A methionine at the end of a helix marks this site on the target, an ETS domain-containing protein, of which the sequence here may be a single domain. Tryptophans and a second hydrophobic helix complete the surface, and the binder is a nanobody (VHH).

Target sequence: NGPIQLWQFLLDLLMNPNYCHVIAWTGDGWEFKLINPDKVAELWGRQKCKPKMNYEKLSRGLRYYYDKKIIIKTAGKRYVYRFICDMKQLVMSDSPSEL

Starting nanobody: EVQLVESGGRLVRTGGSLRLSCAASGRTFSDYNMGWFRQAPGKEREVVAAILRNNGPSWHADFVKGRFTISRDNAKNTVYLQMNSLKPEDTAVYYCAAFTFGFITSEREIYWGQGTQVTVSS

In silico complex, binder last:
Amino acid sequence: NGPIQLWQFLLDLLMNPNYCHVIAWTGDGWEFKLINPDKVAELWGRQKCKPKMNYEKLSRGLRYYYDKKIIIKTAGKRYVYRFICDMKQLVMSDSPSEL
Amino acid sequence: EVQLVESGGRLVRTGGSLRLSCAASGRTFSDYNMGWFRQAPGKEREVVAAILRNNGPSWHADFVKGRFTISRDNAKNTVYLQMNSLKPEDTAVYYCAAFTFGFITSEREIYWGQGTQVTVSS
């Protein structure tokens, strides 16, 4: 219940149809694309109350995840990343009573 | 505003196979993440598998991995659960769900079907 992390925020956007024009799954497993990376960064900035957030700063946050084995970049494709951690912990709370 | 109707549950023998279907009515089926849950008598409802919206990935609980496969057909507004190598422990009412929630707590939408009974005999 600490502050939301960038990877959680990205997953929430991917699970919400209202954001399909800014971020989407590529169809190759857990790979996703920032269709509009500036808008994703703007939305992240609103979530963190950081109005100067931009894609350059967001992308540094994503690079931090490479060593943590949460997200990696897809080589050769601009704005394309992949979740690589155990997605059971990331996708569903296993508590239906909370629904 | 999504209505879900499960079908295909029946009695099968141990080792058998069964395919459950969940028909969705209403618009924008492709906008929802879909899941299968189950509840055995005296136990809490538990997630079996999920498949995320818009060509998203699927996920299966460890206790069914390798035996069950979730899939969806957006043209038919239908989600499926292929169940192979069934065991008596899989006996439960299986529920289909459509949902849009995540880690942020602002809006939660989840719609449940009424369930379909699967019984696996020895």

Every structure and outcome below comes from a structure prediction model, with nothing measured in an assay. Numbering runs sequentially along each chain and follows no antibody scheme.

At the start, the nanobody's CDR1 meets target Met15 and Pro17, CDR2 spans Met15, Trp25 and Trp30, and CDR3 lies along the target helix bearing Trp7 and Asp12. Each round modifies the working design, the best variant so far.

Round 1 combines p.Pro57Leu and p.Thr100Tyr. Binder Pro57, in CDR2, rests against target Trp25, Gly29 and Trp30, while Thr100, in CDR3, meets target Pro17. The pair is predicted to weaken binding and is dropped. The pose shifts, Leu57 misses target Trp25, and Tyr100 finds no steady partner. A compact proline ring may suit the tryptophans better, but either change could be responsible.

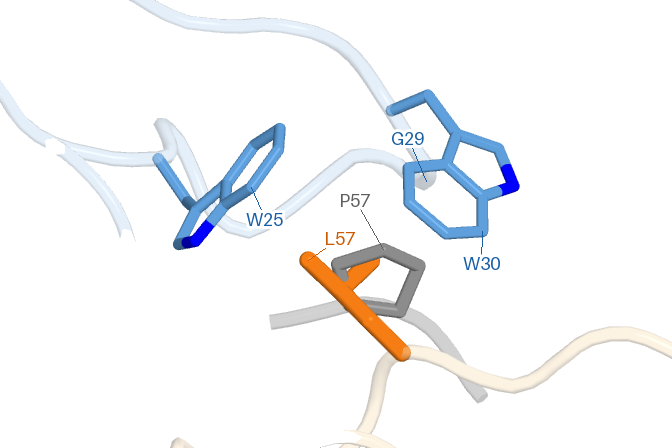
The p.Pro57Leu change beside target Trp25, Gly29 and Trp30, with the old side chain gray, the new one orange and target residues blue. In every panel, a dashed line is a polar contact in that particular model; some don't hold up in repeat predictions, and the text doesn't count them.

Round 2 tries p.Asp31Asn in CDR1 and p.Leu52Tyr in CDR2. Binder Asp31 touches target Pro17, and Leu52 sits among target Met15, Trp25 and Trp30. Predicted binding is weaker, so the starting design stays. No reliable pose emerges, leaving no contacts to explain the result or separate the two changes.

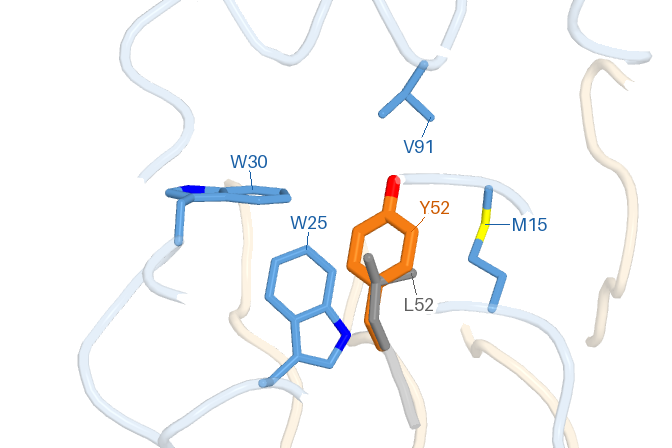
The p.Leu52Tyr change with target Met15, Trp25, Trp30 and Val91.

Round 3 makes p.Arg108Tyr in CDR3, where the arginine only grazes target Glu98 and Leu99. The change is predicted to be helpful and enters the working design. Tyr108 merely brushes target Ser93 and Asp94, but the nanobody moves: CDR1 gives up contacts, while binder Arg53 and Asn54 gain hydrogen bonds to the backbone of target Met15 and Leu14, respectively. The benefit may come from this repositioning.

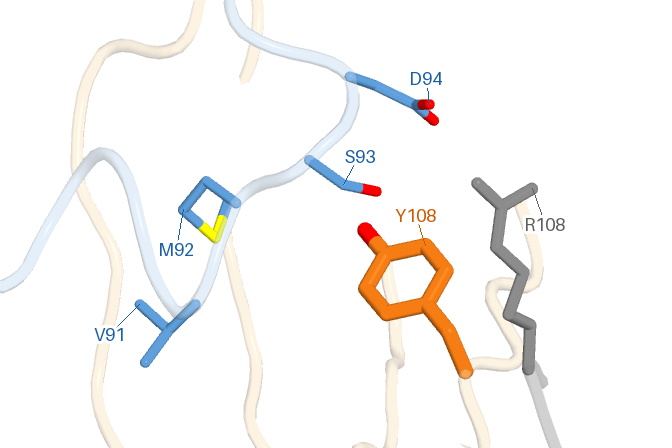
The p.Arg108Tyr change near target Val91 to Asp94, with the old binder overlaid on the new pose.

Round 4 pairs p.Ser106Gly with p.Ile110Arg, both in CDR3. Ser106 skims target Asn1, and Ile110 now has no stable partner. Together they are predicted to strengthen binding, and both are carried forward. Gly106 makes no lasting contact, whereas Arg110 hydrogen-bonds to the backbone of target Val91. Binder Ala50 and Phe101 also settle against target Val91 and Leu90. Carbonyls near a helix end often lack partners, which could favor arginine here, though the changes are not tested apart.

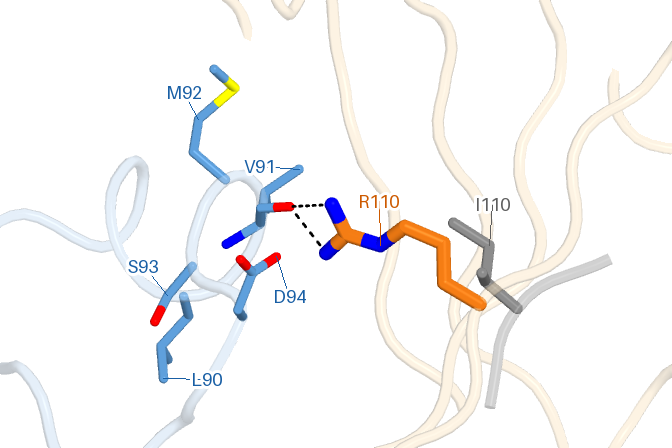
The p.Ile110Arg change beside target Leu90 to Asp94.

Round 5 introduces p.Asn54Gly in CDR2. The asparagine bonds to the backbone of target Leu14 and lies against Met15 and Pro17. Predicted binding is much weaker, and Asn54 stays. Glycine hardly reaches the target, and binder Phe103 and Ile104 lose their backbone hydrogen bonds to target Asp12. The short amide probably anchors CDR2 at this helix end.

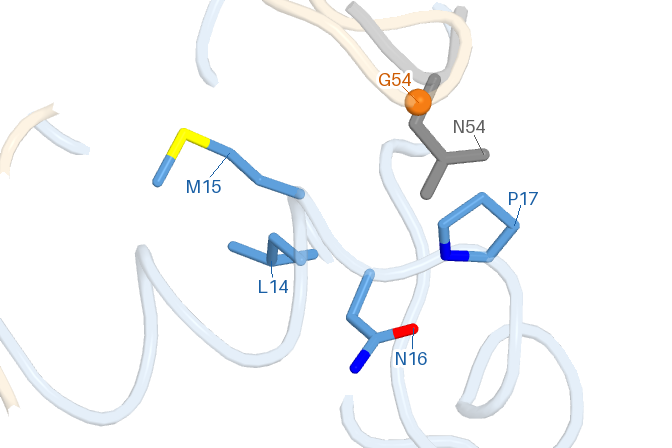
The p.Asn54Gly change with target Leu14, Met15, Asn16 and Pro17.

Round 6 applies p.Tyr108Arg to a tyrosine that by now leans on target Ser95 and Pro96. The reversal is predicted to be helpful and is kept. Arg108 hydrogen-bonds to the backbone of target Leu90, Val91 and Ser93 and presses against Val91. The same residue fared worse than tyrosine in round 3, so its value appears to depend on context: with Gly106 and Arg110 present, it reaches the end of the second helix.

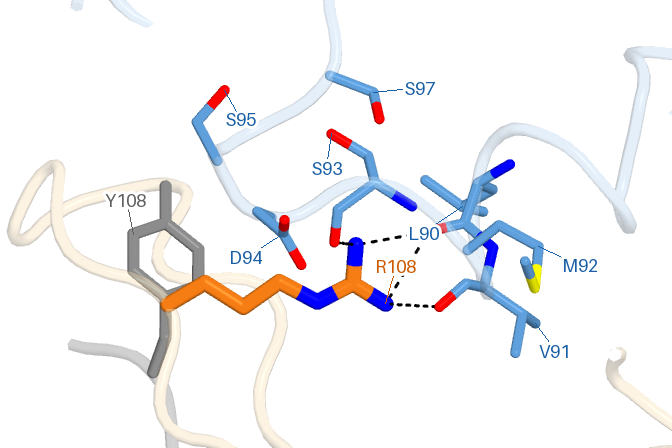
The p.Tyr108Arg change alongside target Leu90 to Ser95 and Ser97.

Round 7 joins p.Gly106Ser and p.Arg108Gly. Gly106 lightly touches target Asn1 and Pro96, while Arg108 holds the backbone of target Leu90, Val91 and Ser93. The combination is predicted to be harmful and is set aside. Neither new residue keeps a steady contact, and the pose shifts. Losing the arginine is a plausible cause, although the serine may contribute.

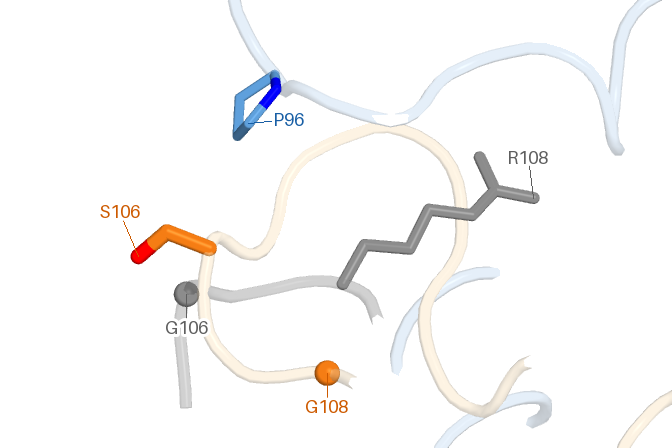
The p.Arg108Gly and p.Gly106Ser changes near target Pro96, with the old binder overlaid on the new pose.

Round 8 alters that backbone-binding arginine alone, with p.Arg108Gln. Predicted binding is weaker, and the working design stands. Gln108 has no consistent target contact, though binder Phe103 regains its hold on target Asp12. Glutamine can donate hydrogen bonds, so what it lacks here is probably reach, positive charge or both.

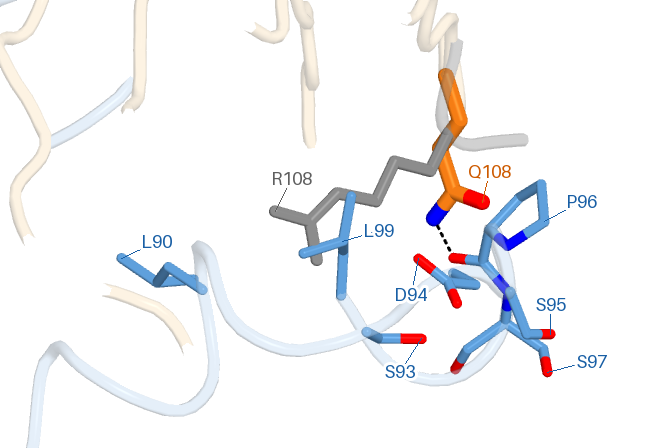
The p.Arg108Gln change with target Leu90, Ser93 to Ser97 and Leu99.

Round 9 tests p.Phe101Lys in CDR3, where the ring contacts both target Met15 and Leu90. This is predicted to weaken binding sharply and is not kept. Lys101 only brushes target Met15 and Asn16, and in the shifted pose binder Arg53 and Asn54 lose their bonds to the backbone of target Met15 and Leu14. A charged side chain seems a poor replacement for a hydrophobic bridge between the helices.

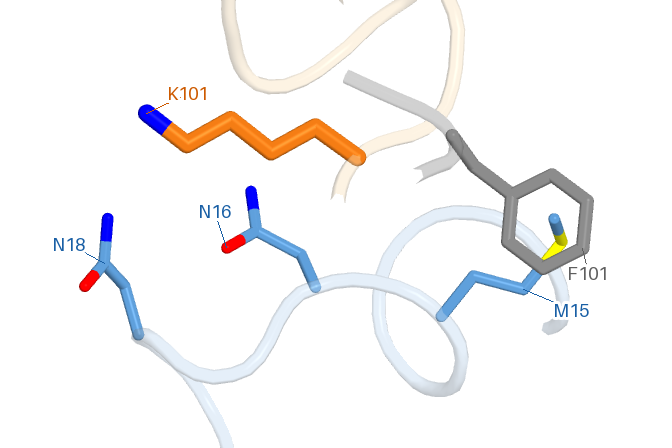
The p.Phe101Lys change near target Met15, Asn16 and Asn18, with the old binder overlaid on the new pose.

Round 10 makes p.Leu52Thr, at a leucine now resting on target Trp30. The change is predicted to be very harmful, so leucine remains. Thr52 touches both target Met15 and Trp30, while binder Arg108 lets go of target Val91. The local contacts do not explain so large a loss; perhaps the smaller, more polar threonine covers this greasy patch less well.

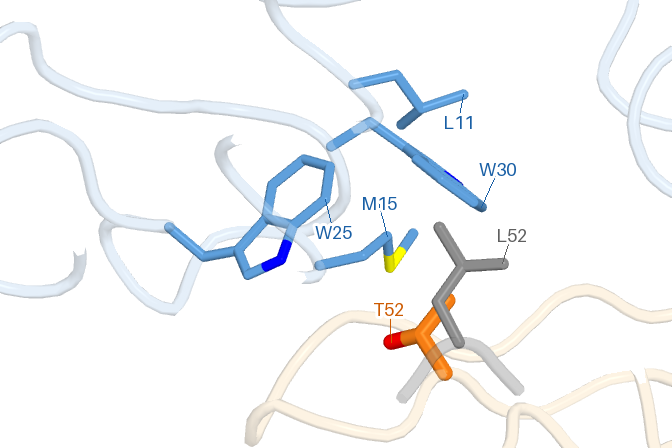
The p.Leu52Thr change among target Leu11, Met15, Trp25 and Trp30.

Round 11 brings p.Gly102Ile to CDR3, where the glycine scarcely meets target Pro96. It is predicted to be harmless but offers no clear gain, and Gly102 stays. Ile102 just grazes target Asp12. Binder Phe103 gains contacts with target Asp12 as Arg108 loses its bonds to target Leu90 and Val91, and these effects may cancel.

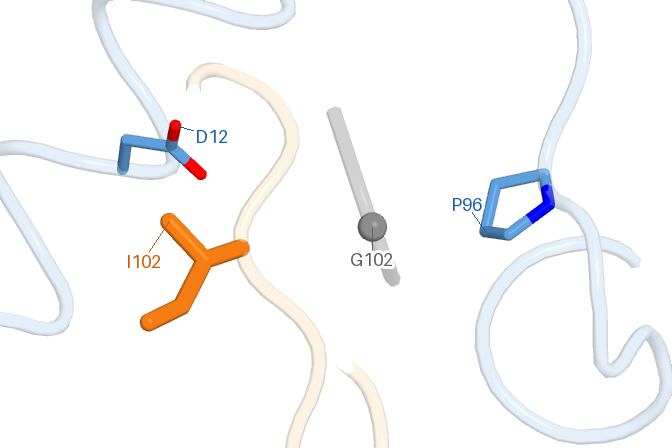
The p.Gly102Ile change with target Asp12 and Pro96.

Round 12 tries p.Ala50Lys in CDR2, whose alanine sits against target Val91. Predicted binding is far weaker, and the change is discarded. Lys50 forms a salt bridge with target Asp94 and a hydrogen bond to the Met92 backbone, yet the pose moves and the binder's framework residues Phe37 and Val47 come off target Met92. The new polar contacts apparently cannot repay the disturbed hydrophobic packing.

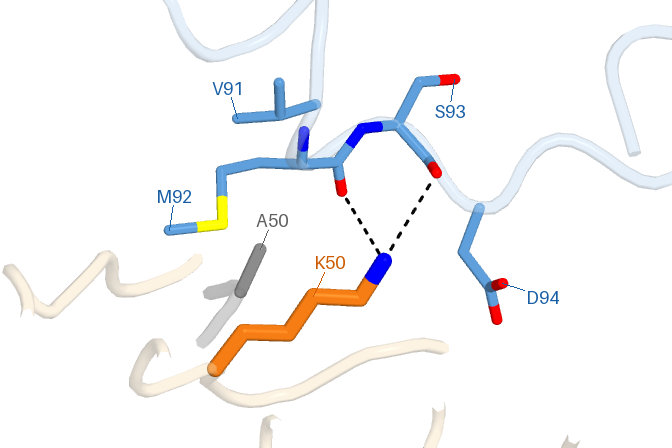
The p.Ala50Lys change beside target Val91, Met92, Ser93 and Asp94.

Round 13 examines p.Gly56Asn, at a CDR2 glycine in glancing contact with target Trp25. The change is predicted to weaken binding and is left out. Asn56 touches that tryptophan just as faintly, while neighboring binder Pro57 loses target Gly29. Glycine may permit a loop shape that seats the proline, though the contacts offer only thin evidence.

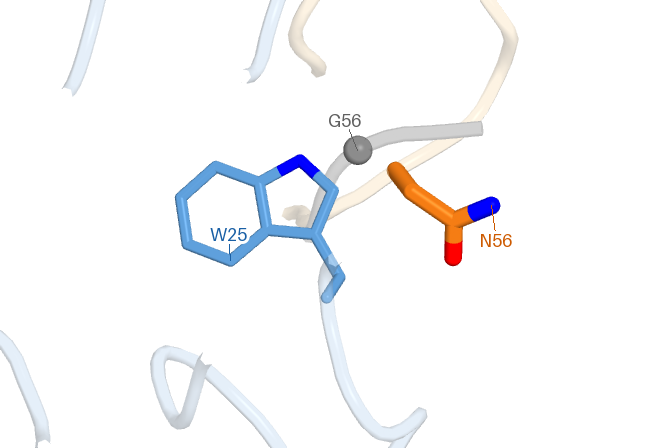
The p.Gly56Asn change next to target Trp25.

Round 14 combines p.Asn55Gly and p.Pro57Asn in the same loop. Asn55 skims target Trp25, and Pro57 lies on target Trp25, Gly29 and Trp30. The pair is predicted to be strongly harmful, and neither is retained. Gly55 has no steady partner, Asn57 keeps the tryptophans but misses target Gly29, and binder Asn54 loses its bond to target Leu14. The loop may be loosened. As in round 1, a second change prevents assigning the loss to the proline.

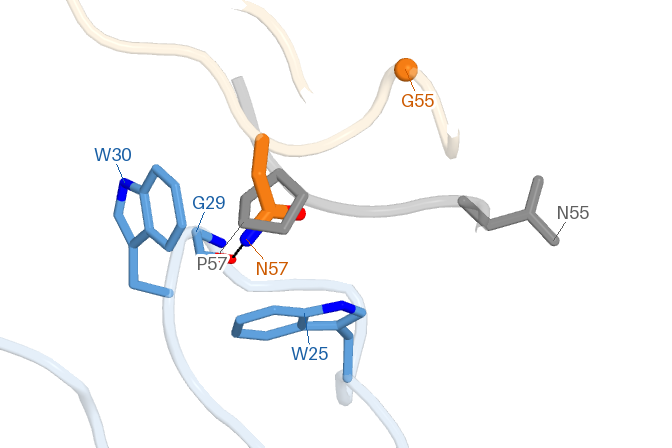
The p.Pro57Asn and p.Asn55Gly changes with target Trp25, Gly29 and Trp30.

Round 15 makes p.Arg53Leu in CDR2. The arginine lies along target Met15 and hydrogen-bonds to its backbone. Predicted binding is weaker, so Arg53 is retained. Leu53 preserves the packing but loses that bond, and its own backbone bonds to target Trp25 instead. Hydrophobic contact alone seems insufficient to replace arginine here.

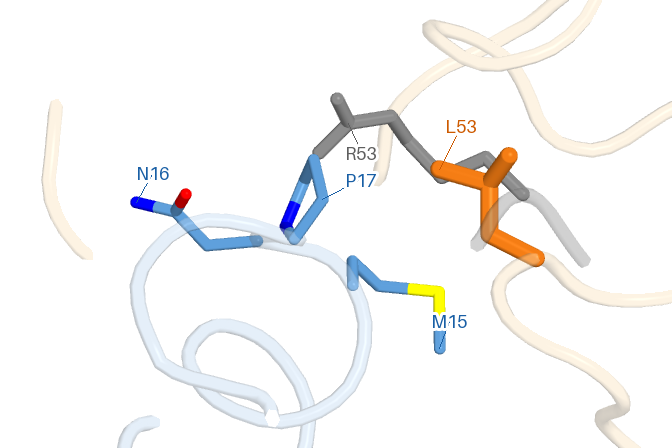
The p.Arg53Leu change beside target Met15, Asn16 and Pro17.

Round 16 couples p.Ser58Lys in CDR2 with p.Phe99Ser in CDR3. Ser58 hardly touches target Trp30, while binder Phe99 rests on target Val91. The two are predicted to weaken binding greatly and are dropped. Lys58 remains peripheral, Ser99 only grazes target Met92, and the shifted pose takes binder Phe101 off target Leu90. Removing the aromatic ring is the likelier cause, but no variant isolates it.

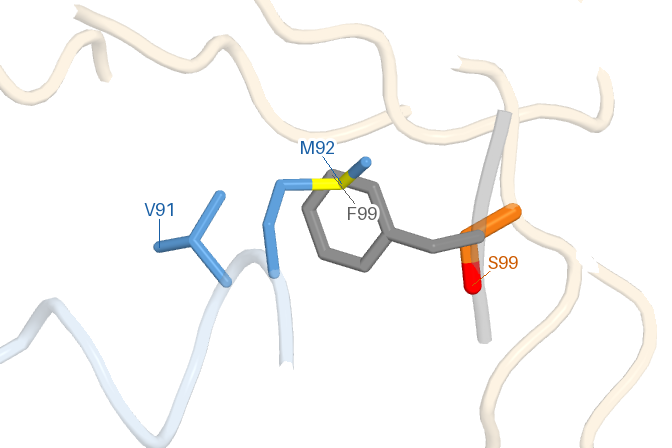
The p.Phe99Ser change with target Val91 and Met92.

Round 17 tests p.Arg108Lys, replacing the arginine bonded to the backbone of target Leu90, Val91 and Ser93. Predicted binding is about the same, and the working design keeps arginine. Lys108 retains the bond to target Ser93 and lies against Asp94. Since lysine serves where glutamine does not, a long, positively charged side chain may matter more than the exact hydrogen bonds.

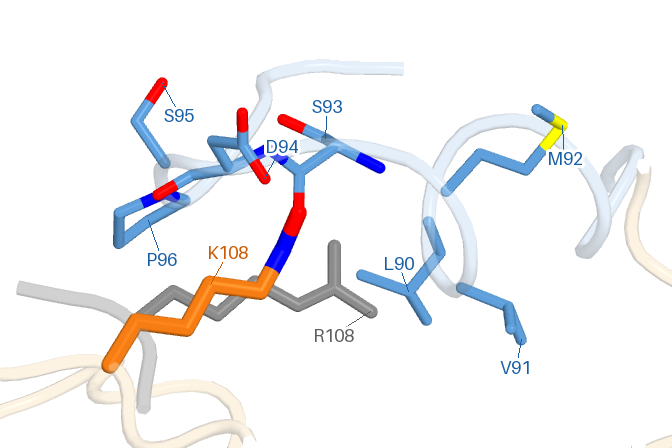
The p.Arg108Lys change alongside target Leu90 to Pro96.

Round 18 introduces p.Asn33Trp in CDR1, where the asparagine now barely reaches target Met15. This change is predicted to be very harmful and is rejected. Trp33 contacts target Met15 and Val91, but binder Asn54 loses its hold on target Leu14, Met15 and Pro17. The bulky ring probably gains its place by displacing the CDR2 anchor.

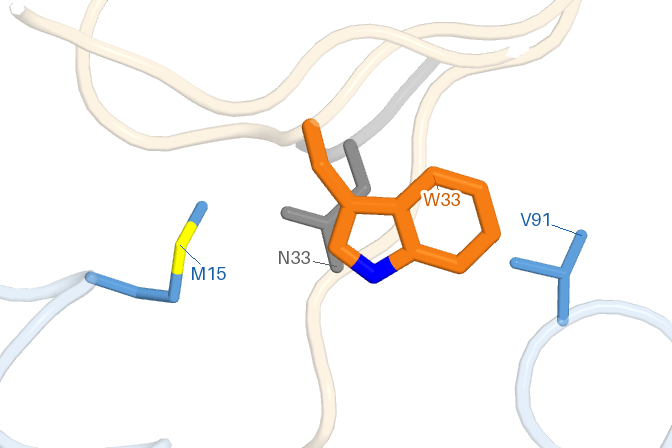
The p.Asn33Trp change with target Met15 and Val91.

Round 19 tries p.Arg53Gln, at the arginine that both lies against target Met15 and bonds to its backbone. Glutamine is predicted to weaken binding and is not adopted. It keeps both interactions, so the local contacts do not explain the result. Farther away, binder Phe103 loses target Trp7 and Arg108 loses target Val91. With leucine also falling short, arginine's length or charge may help maintain the pose.

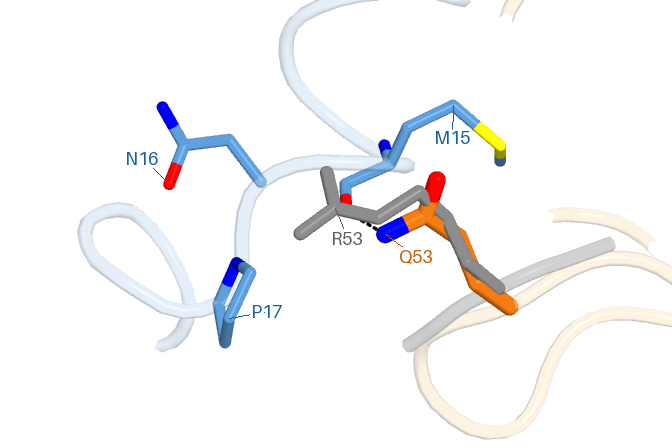
The p.Arg53Gln change near target Met15, Asn16 and Pro17.

The best design overall is the working design from round 6, whose predicted binding is much stronger than that of the start and whose interface is modelled with confidence. It carries p.Ser106Gly and p.Ile110Arg, with position 108 back at arginine.

Final nanobody: EVQLVESGGRLVRTGGSLRLSCAASGRTFSDYNMGWFRQAPGKEREVVAAILRNNGPSWHADFVKGRFTISRDNAKNTVYLQMNSLKPEDTAVYYCAAFTFGFITGERERYWGQGTQVTVSS

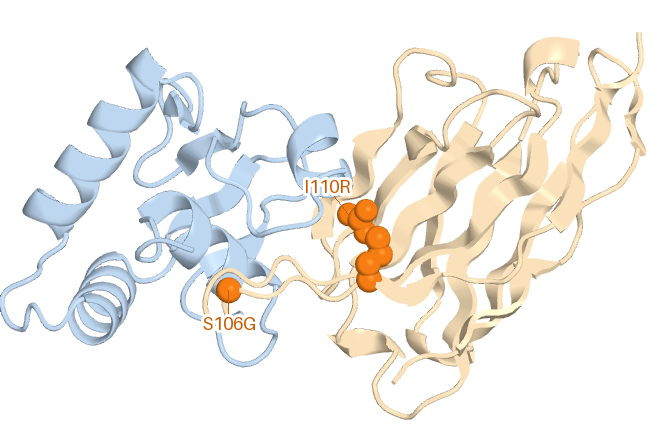
The whole final complex, with the target pale blue, the binder pale orange and the side chains that differ from the start as orange spheres.

The predictions favor a binder that covers this target's hydrophobic surface and offers hydrogen bonds to the backbone at both helix ends. Around target Leu14 and Met15, they favor the short amide of binder Asn54 and the long, charged Arg53. Around target Leu90 to Asp94, they favor positive side chains. Binder Arg110, introduced together with Gly106, bonds to the backbone of target Val91 and Ser93 and forms a salt bridge with Asp94. In that setting, binder position 108 accepts arginine or lysine.

Between and beside these anchors, the preferred side chains are hydrophobic. Binder Phe101 bridges target Met15 and Leu90, Leu52 covers target Trp30, and the small Ala50 fits against target Val91. Binder Pro57 on the target tryptophans and Phe99 on target Val91 also look worth keeping, though each is changed only in pairs. Binder Phe37, Val47, Trp59 and Phe103 add modelled packing but are never varied.

The predictions argue against lysine at binder positions 50 and 101, threonine at 52, a bulky ring at 33, removing the side chain at 54 and replacing Gly56 with asparagine. They also show that a new contact, even a salt bridge, can accompany much weaker predicted binding when existing packing or anchors are lost along the way.